Substitutions in a nanobody directed at a DUF4326 protein

The target was a DUF4326 domain-containing protein from Alphaproteobacteria. The site on it combined a helical face with neighbouring loops and the proline- and arginine-rich C-terminal stretch. The binder was a nanobody (VHH) of 115 residues.

Target sequence: MIAAPRRPEVLNARVVGKSRPGAVYIGRPGPWGNPFSIGKHGSRDEVIAAYIGWLHDNPDVVARARRDLRGLDLICWCAPASCHGHILRDLALGNPLPPREAPRQPRLL

Starting nanobody sequence: QLQLVESGGGLVQAGGSMRLSCAASRNIRYFPVGWHRQAPGKQRELVAKILVYVTNYADSVKGRFTISRDNTKNTVYLQMNSLKVEDTAVYYCAATDAERNETYWGQGTQVTVSS

Folding the sequences together gives this model.
Amino acid sequence: MIAAPRRPEVLNARVVGKSRPGAVYIGRPGPWGNPFSIGKHGSRDEVIAAYIGWLHDNPDVVARARRDLRGLDLICWCAPASCHGHILRDLALGNPLPPREAPRQPRLL
Amino acid sequence: QLQLVESGGGLVQAGGSMRLSCAASRNIRYFPVGWHRQAPGKQRELVAKILVYVTNYADSVKGRFTISRDNTKNTVYLQMNSLKVEDTAVYYCAATDAERNETYWGQGTQVTVSS
């Protein structure tokens, strides 16, 4: 029986550095950076939602993520807080891109 | 570098509707865009913002105002329904080029809500 493949992790560059074997830096600058910055563009939840919308507009990025990030740990600055890295990891695992959604600011929208 | 032109303002009775437009001189698809307003004697305040498709509103306009965009026209809209006299202000569009750390403003368009 073959053991289940190791699940890639989203790691923090402050802990592991920006470069290590079996990992890819996904922060800025770089090809995997989130074009939207917390603070400058909005809150964490708004920026992650905007990133999902951006990925829907950029299917070539989604295809590259599925191909090139497979099996790799992802190094960002945010872990363990949620970030675009968790979206990229899901794509690399073969999961569907989440649909566009309004941020969870529920009612009266 | 980036020019923003607001239009669509004017006089409207309370309870009425109006749509403002903010036309950009170039692609602002991924710029955060906000509608701000300044009433006489008051500070300018953000009333609605959009980032890609993600929207947020000031409490005073929630449920009455809707921000939207048409990327084929480089234009952001503010649909204002159920207008109140207190919505009277000059409305400004602002777009931020976060990579250049610059915010661009339009000249403003007057909205006057009469009772």

All structures and outcomes here were computed, so each verdict reflects a predicted interface and not a measured affinity. Residues are numbered sequentially along each chain, without an antibody numbering scheme.

In the starting model, binder CDR2 residues L51, V52, Y53 and V54 lay against the target helix carrying E46, A49, A50 and G53, while binder K49 and N56 made polar contacts with target E46. In CDR1, R29 formed a salt bridge with target D57, and Y30 rested against target F36 and W54. Binder P32 and A98 both touched target H41. Each new design added one substitution to the best design so far and was compared with it.

Design 1. P32L replaced a CDR1 proline that lay against target H41. Predicted affinity was higher, and the substitution was carried forward. Leucine kept the contact with H41, while binder A98 moved from that histidine to target F36. The larger, more flexible side chain may have fitted this loop better, although relief of proline's backbone constraint could also have contributed.

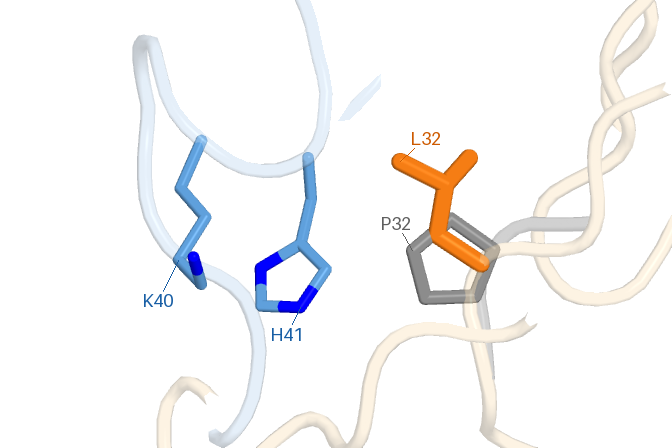
P32L beside target K40 and H41, with the old side chain in gray, the new one in orange and target residues in blue. In every panel, a dashed line is a polar contact in that particular model; the discussion ignores those that don't recur across predictions.

Design 2. Y53R changed a CDR2 tyrosine that contacted target A49, G53, R100 and E101 and hydrogen-bonded to the E101 backbone. The variant was a far poorer predicted binder, and tyrosine was retained. No reliable binding pose emerged, so the arginine's contacts could not be assigned. A flexible cation was probably ill suited to replace a flat ring lying against small helix residues and next to the positive target R100.

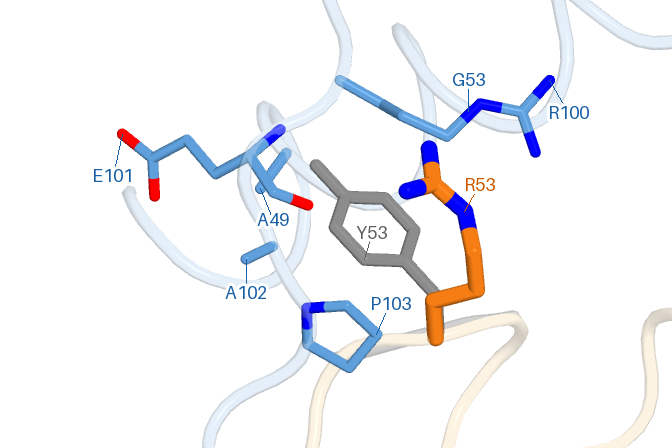
Y53R laid onto the earlier design's pose, with target A49, G53, R100 and E101.

Design 3. T55A removed the hydroxyl and a methyl group from a CDR2 threonine that hydrogen-bonded to the backbone of target R104. The substitution was predicted to destabilize the complex and was not kept. Alanine only grazed R104, which suggests that the hydrogen bond had helped hold the target's C-terminal stretch against CDR2.

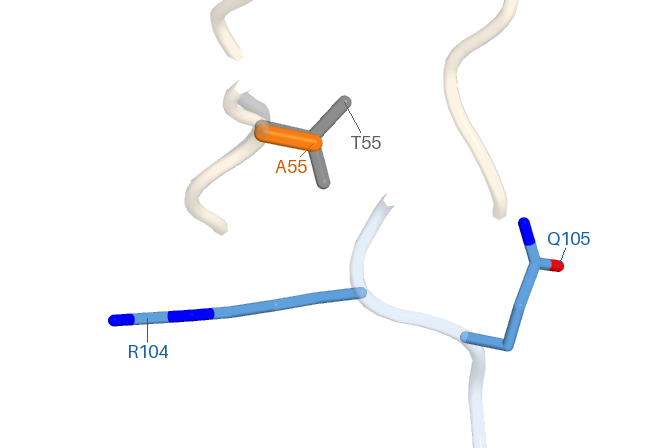
T55A with target R104 and Q105.

Design 4. N56E put an acid in place of a CDR2 asparagine that hydrogen-bonded to target E46. This design was expected to be a weaker binder and was set aside. The glutamate formed a salt bridge with target R104 and touched R107 and L109, but it also lay against E46. Repulsion between the neighbouring carboxylates, in place of a hydrogen bond, probably outweighed the added contacts.

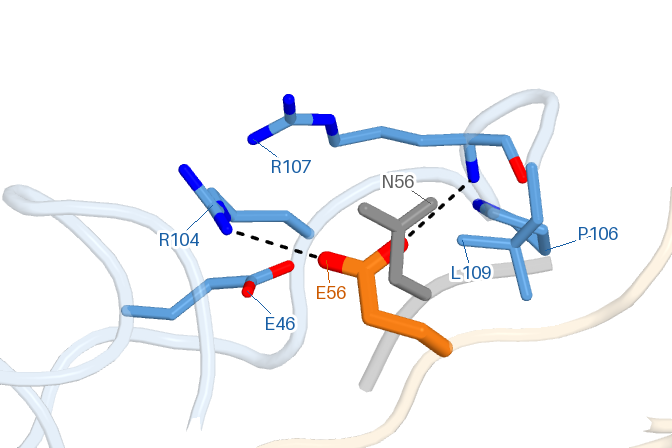
N56E among target E46, R104, R107 and L109.

Design 5. A98V enlarged a CDR3 alanine that touched target F36. The change was predicted to stabilize the complex, and it joined P32L in the best design so far. Valine reached both F36 and H41 of the target, and binder N101 gained a hydrogen bond to H41. The added methyl groups likely filled space between the two rings and may have helped position the rest of CDR3.

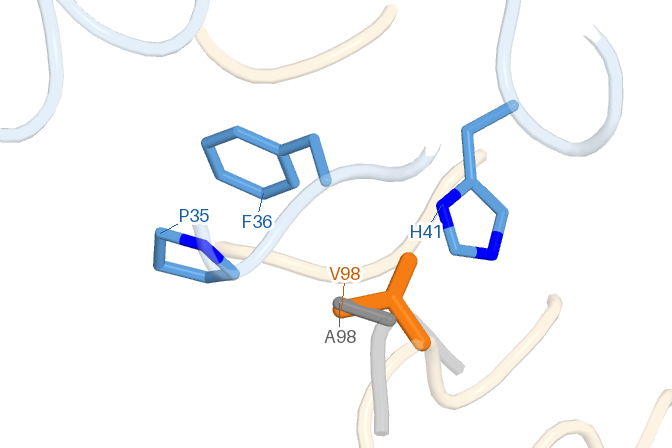
A98V with target P35, F36 and H41.

Design 6. N101W placed a tryptophan at the CDR3 position whose asparagine now hydrogen-bonded to target H41. Predicted affinity was much lower, so asparagine stayed. The variant could not be placed on the target with confidence. The bulky indole may have been unable to reproduce the small amide's hydrogen bond, but there were no dependable contacts to confirm this.

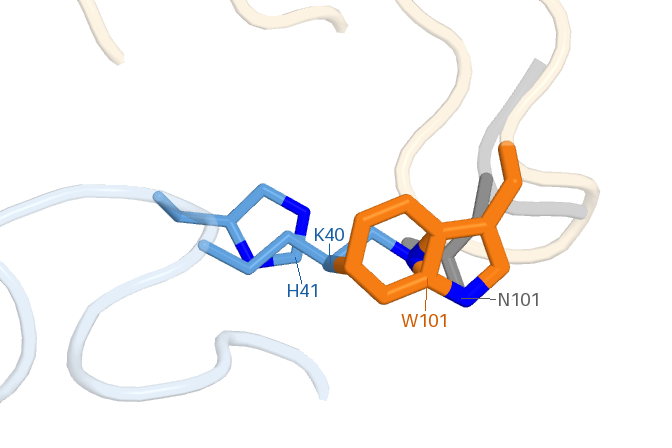
N101W with target K40 and H41.

Design 7. N101Q lengthened the same binder residue, the partner of target H41, by one methylene while keeping its amide. The substitution was predicted to be very harmful and was dropped. Glutamine hydrogen-bonded to target K40 instead of H41. The bond to the histidine apparently depended on reach as well as chemistry, and a bond to the adjacent lysine did not make up for it.

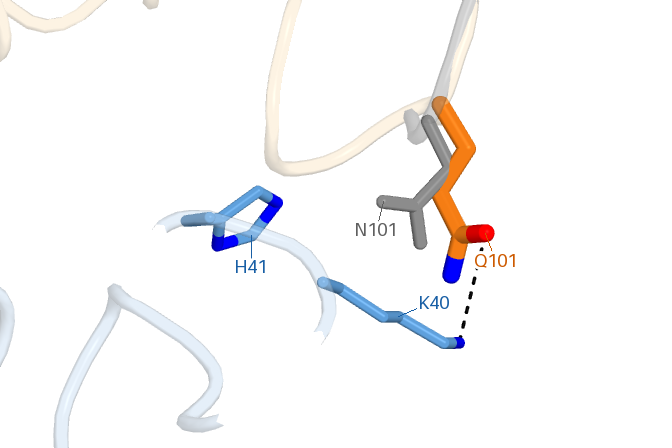
N101Q beside target K40 and H41.

Design 8. V98I added a carbon to the CDR3 valine that sat against target F36 and H41. The result was a poorer predicted binder, and valine was kept. Isoleucine preserved those contacts and also reached target P35. However, binder Y30 lost its contact with F36, and binder R29 came close to the like charge of target R100. The extra bulk seems to have gained local packing at the expense of the fit of CDR1.

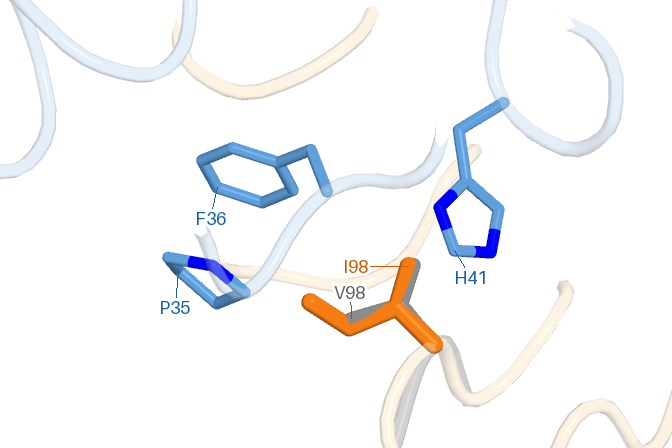
V98I with target P35, F36 and H41.

Design 9. E99K reversed the charge of a CDR3 glutamate that had no persistent contact with the target. Predicted affinity was lower, and the substitution was not adopted. Lysine found no lasting partner either, so the contacts did not explain the result. A longer-range electrostatic effect or a change in loop conformation remained possible.

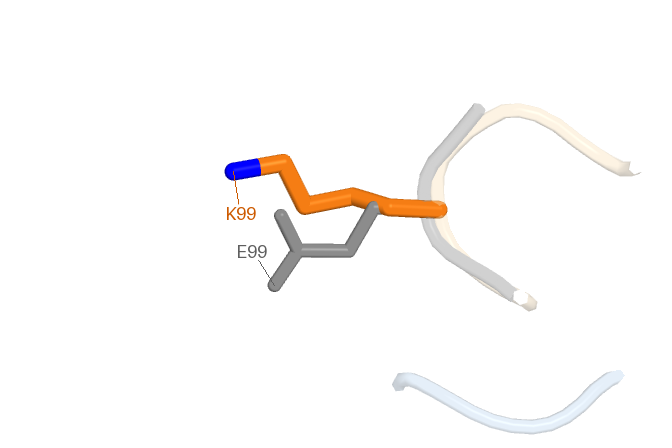
E99K, with no target residue near enough to be drawn.

Design 10. V54M lengthened a CDR2 side chain that rested on target E46, A49 and A50. The variant was expected to be a much weaker binder and was discarded. Methionine touched only E46, having lost the alanines. Their small side chains leave a shallow patch on the helix, which a compact, branched valine probably covered better than a long, flexible chain could.

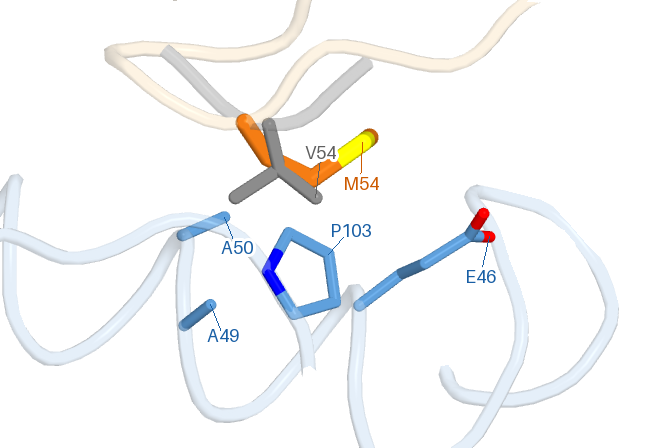
V54M with target E46, A49, A50 and P103.

Design 11. N101E exchanged the CDR3 asparagine bonded to target H41 for a longer, negatively charged residue. This was predicted to be harmful, and the best design so far was unchanged. The glutamate merely brushed target K40, forming no salt bridge with it, and the hydrogen bond to H41 was gone. That uncompensated loss was the likely cost.

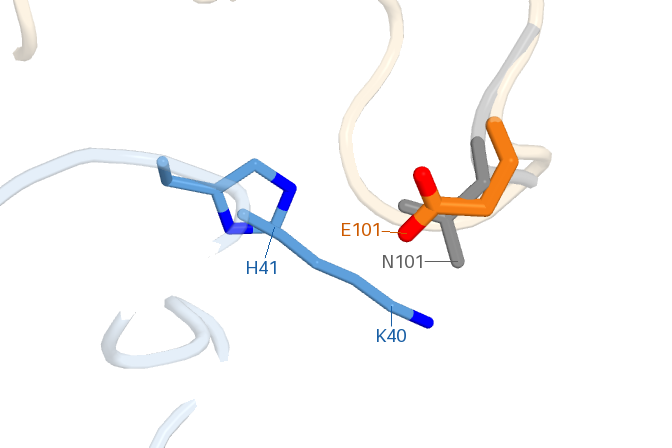
N101E near target K40 and H41.

Design 12. N101G removed the side chain of the same binder asparagine, which hydrogen-bonded to target H41. The design was a poorer predicted binder and was not pursued. Glycine made no sustained contact with the target. Every replacement tried here lacked a dependable bond to H41, and since glycine adds no bulk, that loss was a more plausible common cause than crowding. The contacts did not show why glutamine cost more than glycine or glutamate.

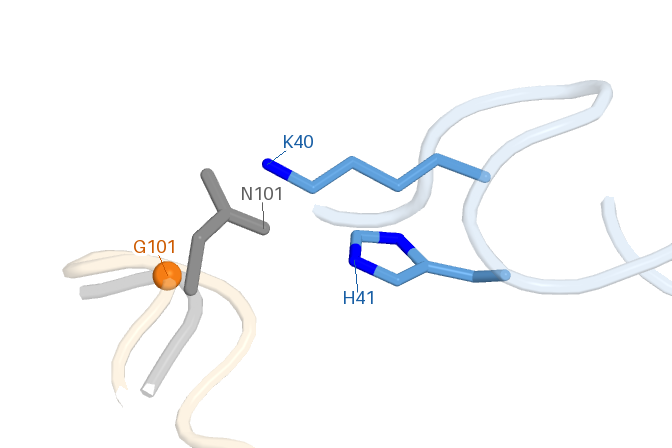
N101G with target K40 and H41.

Design 13. Y53K put a lysine in place of the CDR2 tyrosine, which at this stage lay against target G53 and R100. The substitution was predicted to destabilize the complex severely and was rejected. As with arginine, the model gave no trustworthy pose. Both results were consistent with a need for the aromatic ring, an intolerance of positive charge near target R100, or both.

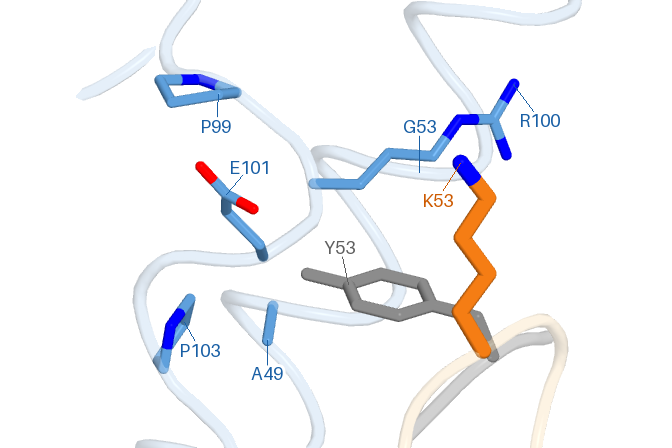
Y53K laid onto the earlier design's pose, with target A49, G53, R100 and E101.

Design 14. N56S shortened the CDR2 asparagine that touched and hydrogen-bonded to target E46. The variant was expected to be a stronger binder, and N56S was carried forward with P32L/A98V. Serine kept the hydrogen bond and also contacted target R107. Elsewhere, binder L46 and K49 gained contact with target L109, and binder V54 with R107. A smaller neutral donor probably satisfied E46 while letting the target's C-terminal stretch settle closer.

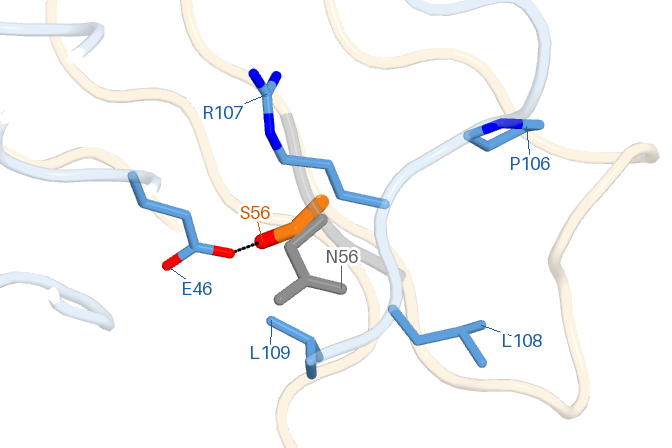
N56S with target E46, P106, R107, L108 and L109.

Design 15. Y30S replaced the CDR1 tyrosine that leaned on target F36 and W54 and hydrogen-bonded to target D57. Predicted affinity was far lower, and tyrosine remained. Serine made only a glancing contact with F36. Farther away, binder S56 lost its hydrogen bond to target E46, and binder Y57 lost its contact with target P106 and its backbone hydrogen bond with R107. A hydroxyl without the ring's surface and reach apparently could not anchor CDR1, with effects that spread to CDR2.

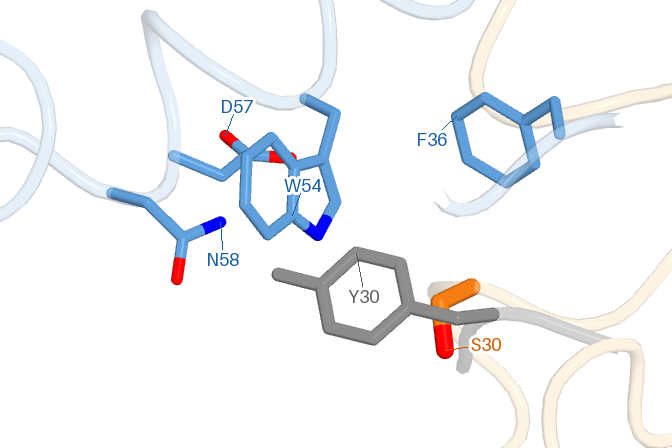
Y30S with target F36, W54, D57 and N58.

Design 16. K49T shortened and neutralized a CDR2 lysine that formed a salt bridge with target E46 and touched target L109. The change was predicted to be strongly harmful and was not retained. Threonine had no consistent contact with the target, and the pose shifted. Binder L46 came away from target L109, and binder V54 and S56 from target R107. The lysine had probably helped set the nanobody's position against both the helix and the C-terminal stretch.

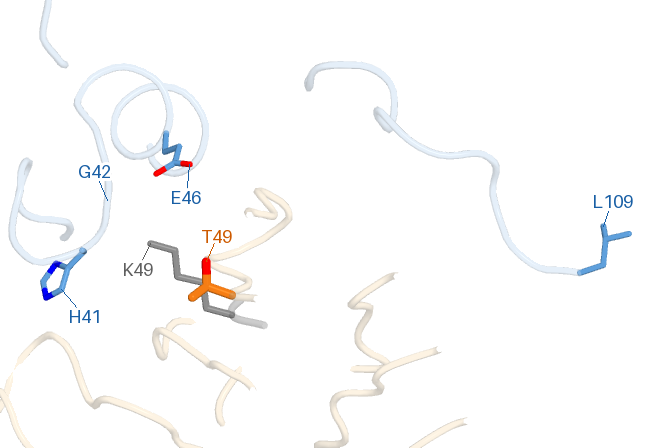
K49T with target H41, G42, E46 and L109.

Design 17. V98D introduced a carboxylate at the CDR3 valine that contacted target F36 and H41. This design was a much poorer predicted binder, so valine stayed. Aspartate formed a salt bridge with target R28 and a hydrogen bond with target S37. It still touched H41, as binder L51 now did, but it lost F36, and binder N101 lost its hydrogen bond to H41. The new polar contacts seemingly could not repay those losses and the cost of drawing a charge out of water.

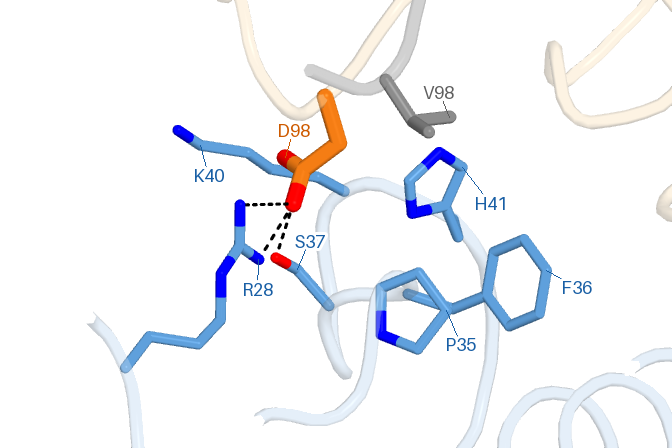
V98D among target R28, F36, S37 and H41.

Design 18. K49Y placed an aromatic ring at the CDR2 lysine that paired with target E46 and lay against target L109. Predicted affinity was much lower, and lysine was kept. No binding pose could be assigned with confidence. Since both a small and a large neutral residue fared badly here, loss of the charge pair with E46 was the simplest shared explanation.

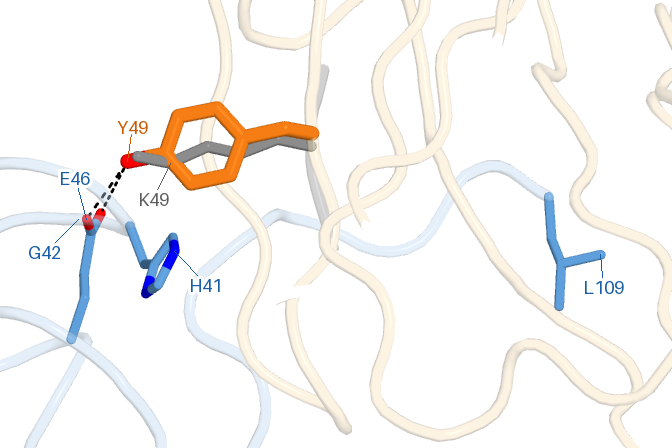
K49Y with target H41, G42, E46 and L109.

Design 19. Y30K substituted a lysine for the CDR1 tyrosine that contacted target F36 and W54 and hydrogen-bonded to target D57. The variant was expected to be a far weaker binder and was not taken forward. Lysine touched W54 alone and formed no salt bridge with D57. Binder L46 and K49 also lost target L109, and binder V54 lost target R107. Taken with Y30S, this suggested that neither length nor a polar group could stand in for the tyrosine's hydroxyl-bearing ring.

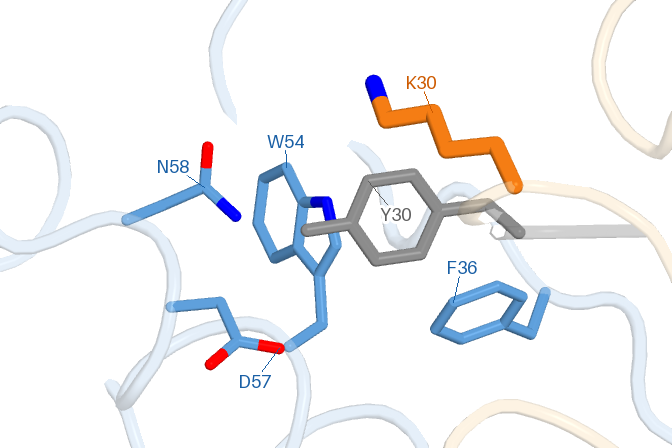
Y30K with target F36, W54, D57 and N58.

The best design overall was design 14, carrying P32L/N56S/A98V. It was a far better predicted binder than the starting nanobody, and its interface was modelled with confidence.

Final nanobody sequence: QLQLVESGGGLVQAGGSMRLSCAASRNIRYFLVGWHRQAPGKQRELVAKILVYVTSYADSVKGRFTISRDNTKNTVYLQMNSLKVEDTAVYYCAATDVERNETYWGQGTQVTVSS

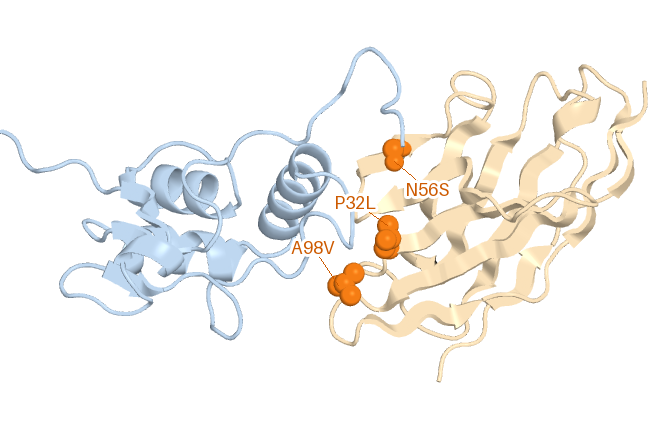
The whole final complex, with the target in pale blue, the binder in pale orange and the P32L/N56S/A98V side chains as orange spheres.

Against this target, the predictions favored an interface anchored by binder Y30, K49 and Y53. Position 30 called for a ring against target F36 and W54 with a hydroxyl reaching D57. Position 49 called for a long cation to pair with target E46, and position 53 for an aromatic residue beside target G53 and R100. The small helix residues of the target were covered by nonpolar binder L51, V52 and V54, of which only V54 was varied.

At the target's F36 and H41 loop, the predictions preferred leucine to proline at binder position 32, a valine-sized nonpolar residue at 98, and asparagine at 101 to hydrogen-bond with H41. At binder position 56 they favored a small neutral donor to target E46. This appeared to leave room for target P106 to L109 to lie against CDR2, including Y57, and against binder framework residues L46 and K62.

The changes to avoid in the binder, by these predictions, were cations in place of Y30 or Y53, serine at 30, neutral residues at 49, acids at 56 or 98, and side chains longer than valine at 54 or 98. T55A, E99K and every tested replacement of N101 were also disfavored. Modest changes in size that preserved the main contacts did best, whereas new salt bridges did not compensate for lost packing or hydrogen bonds.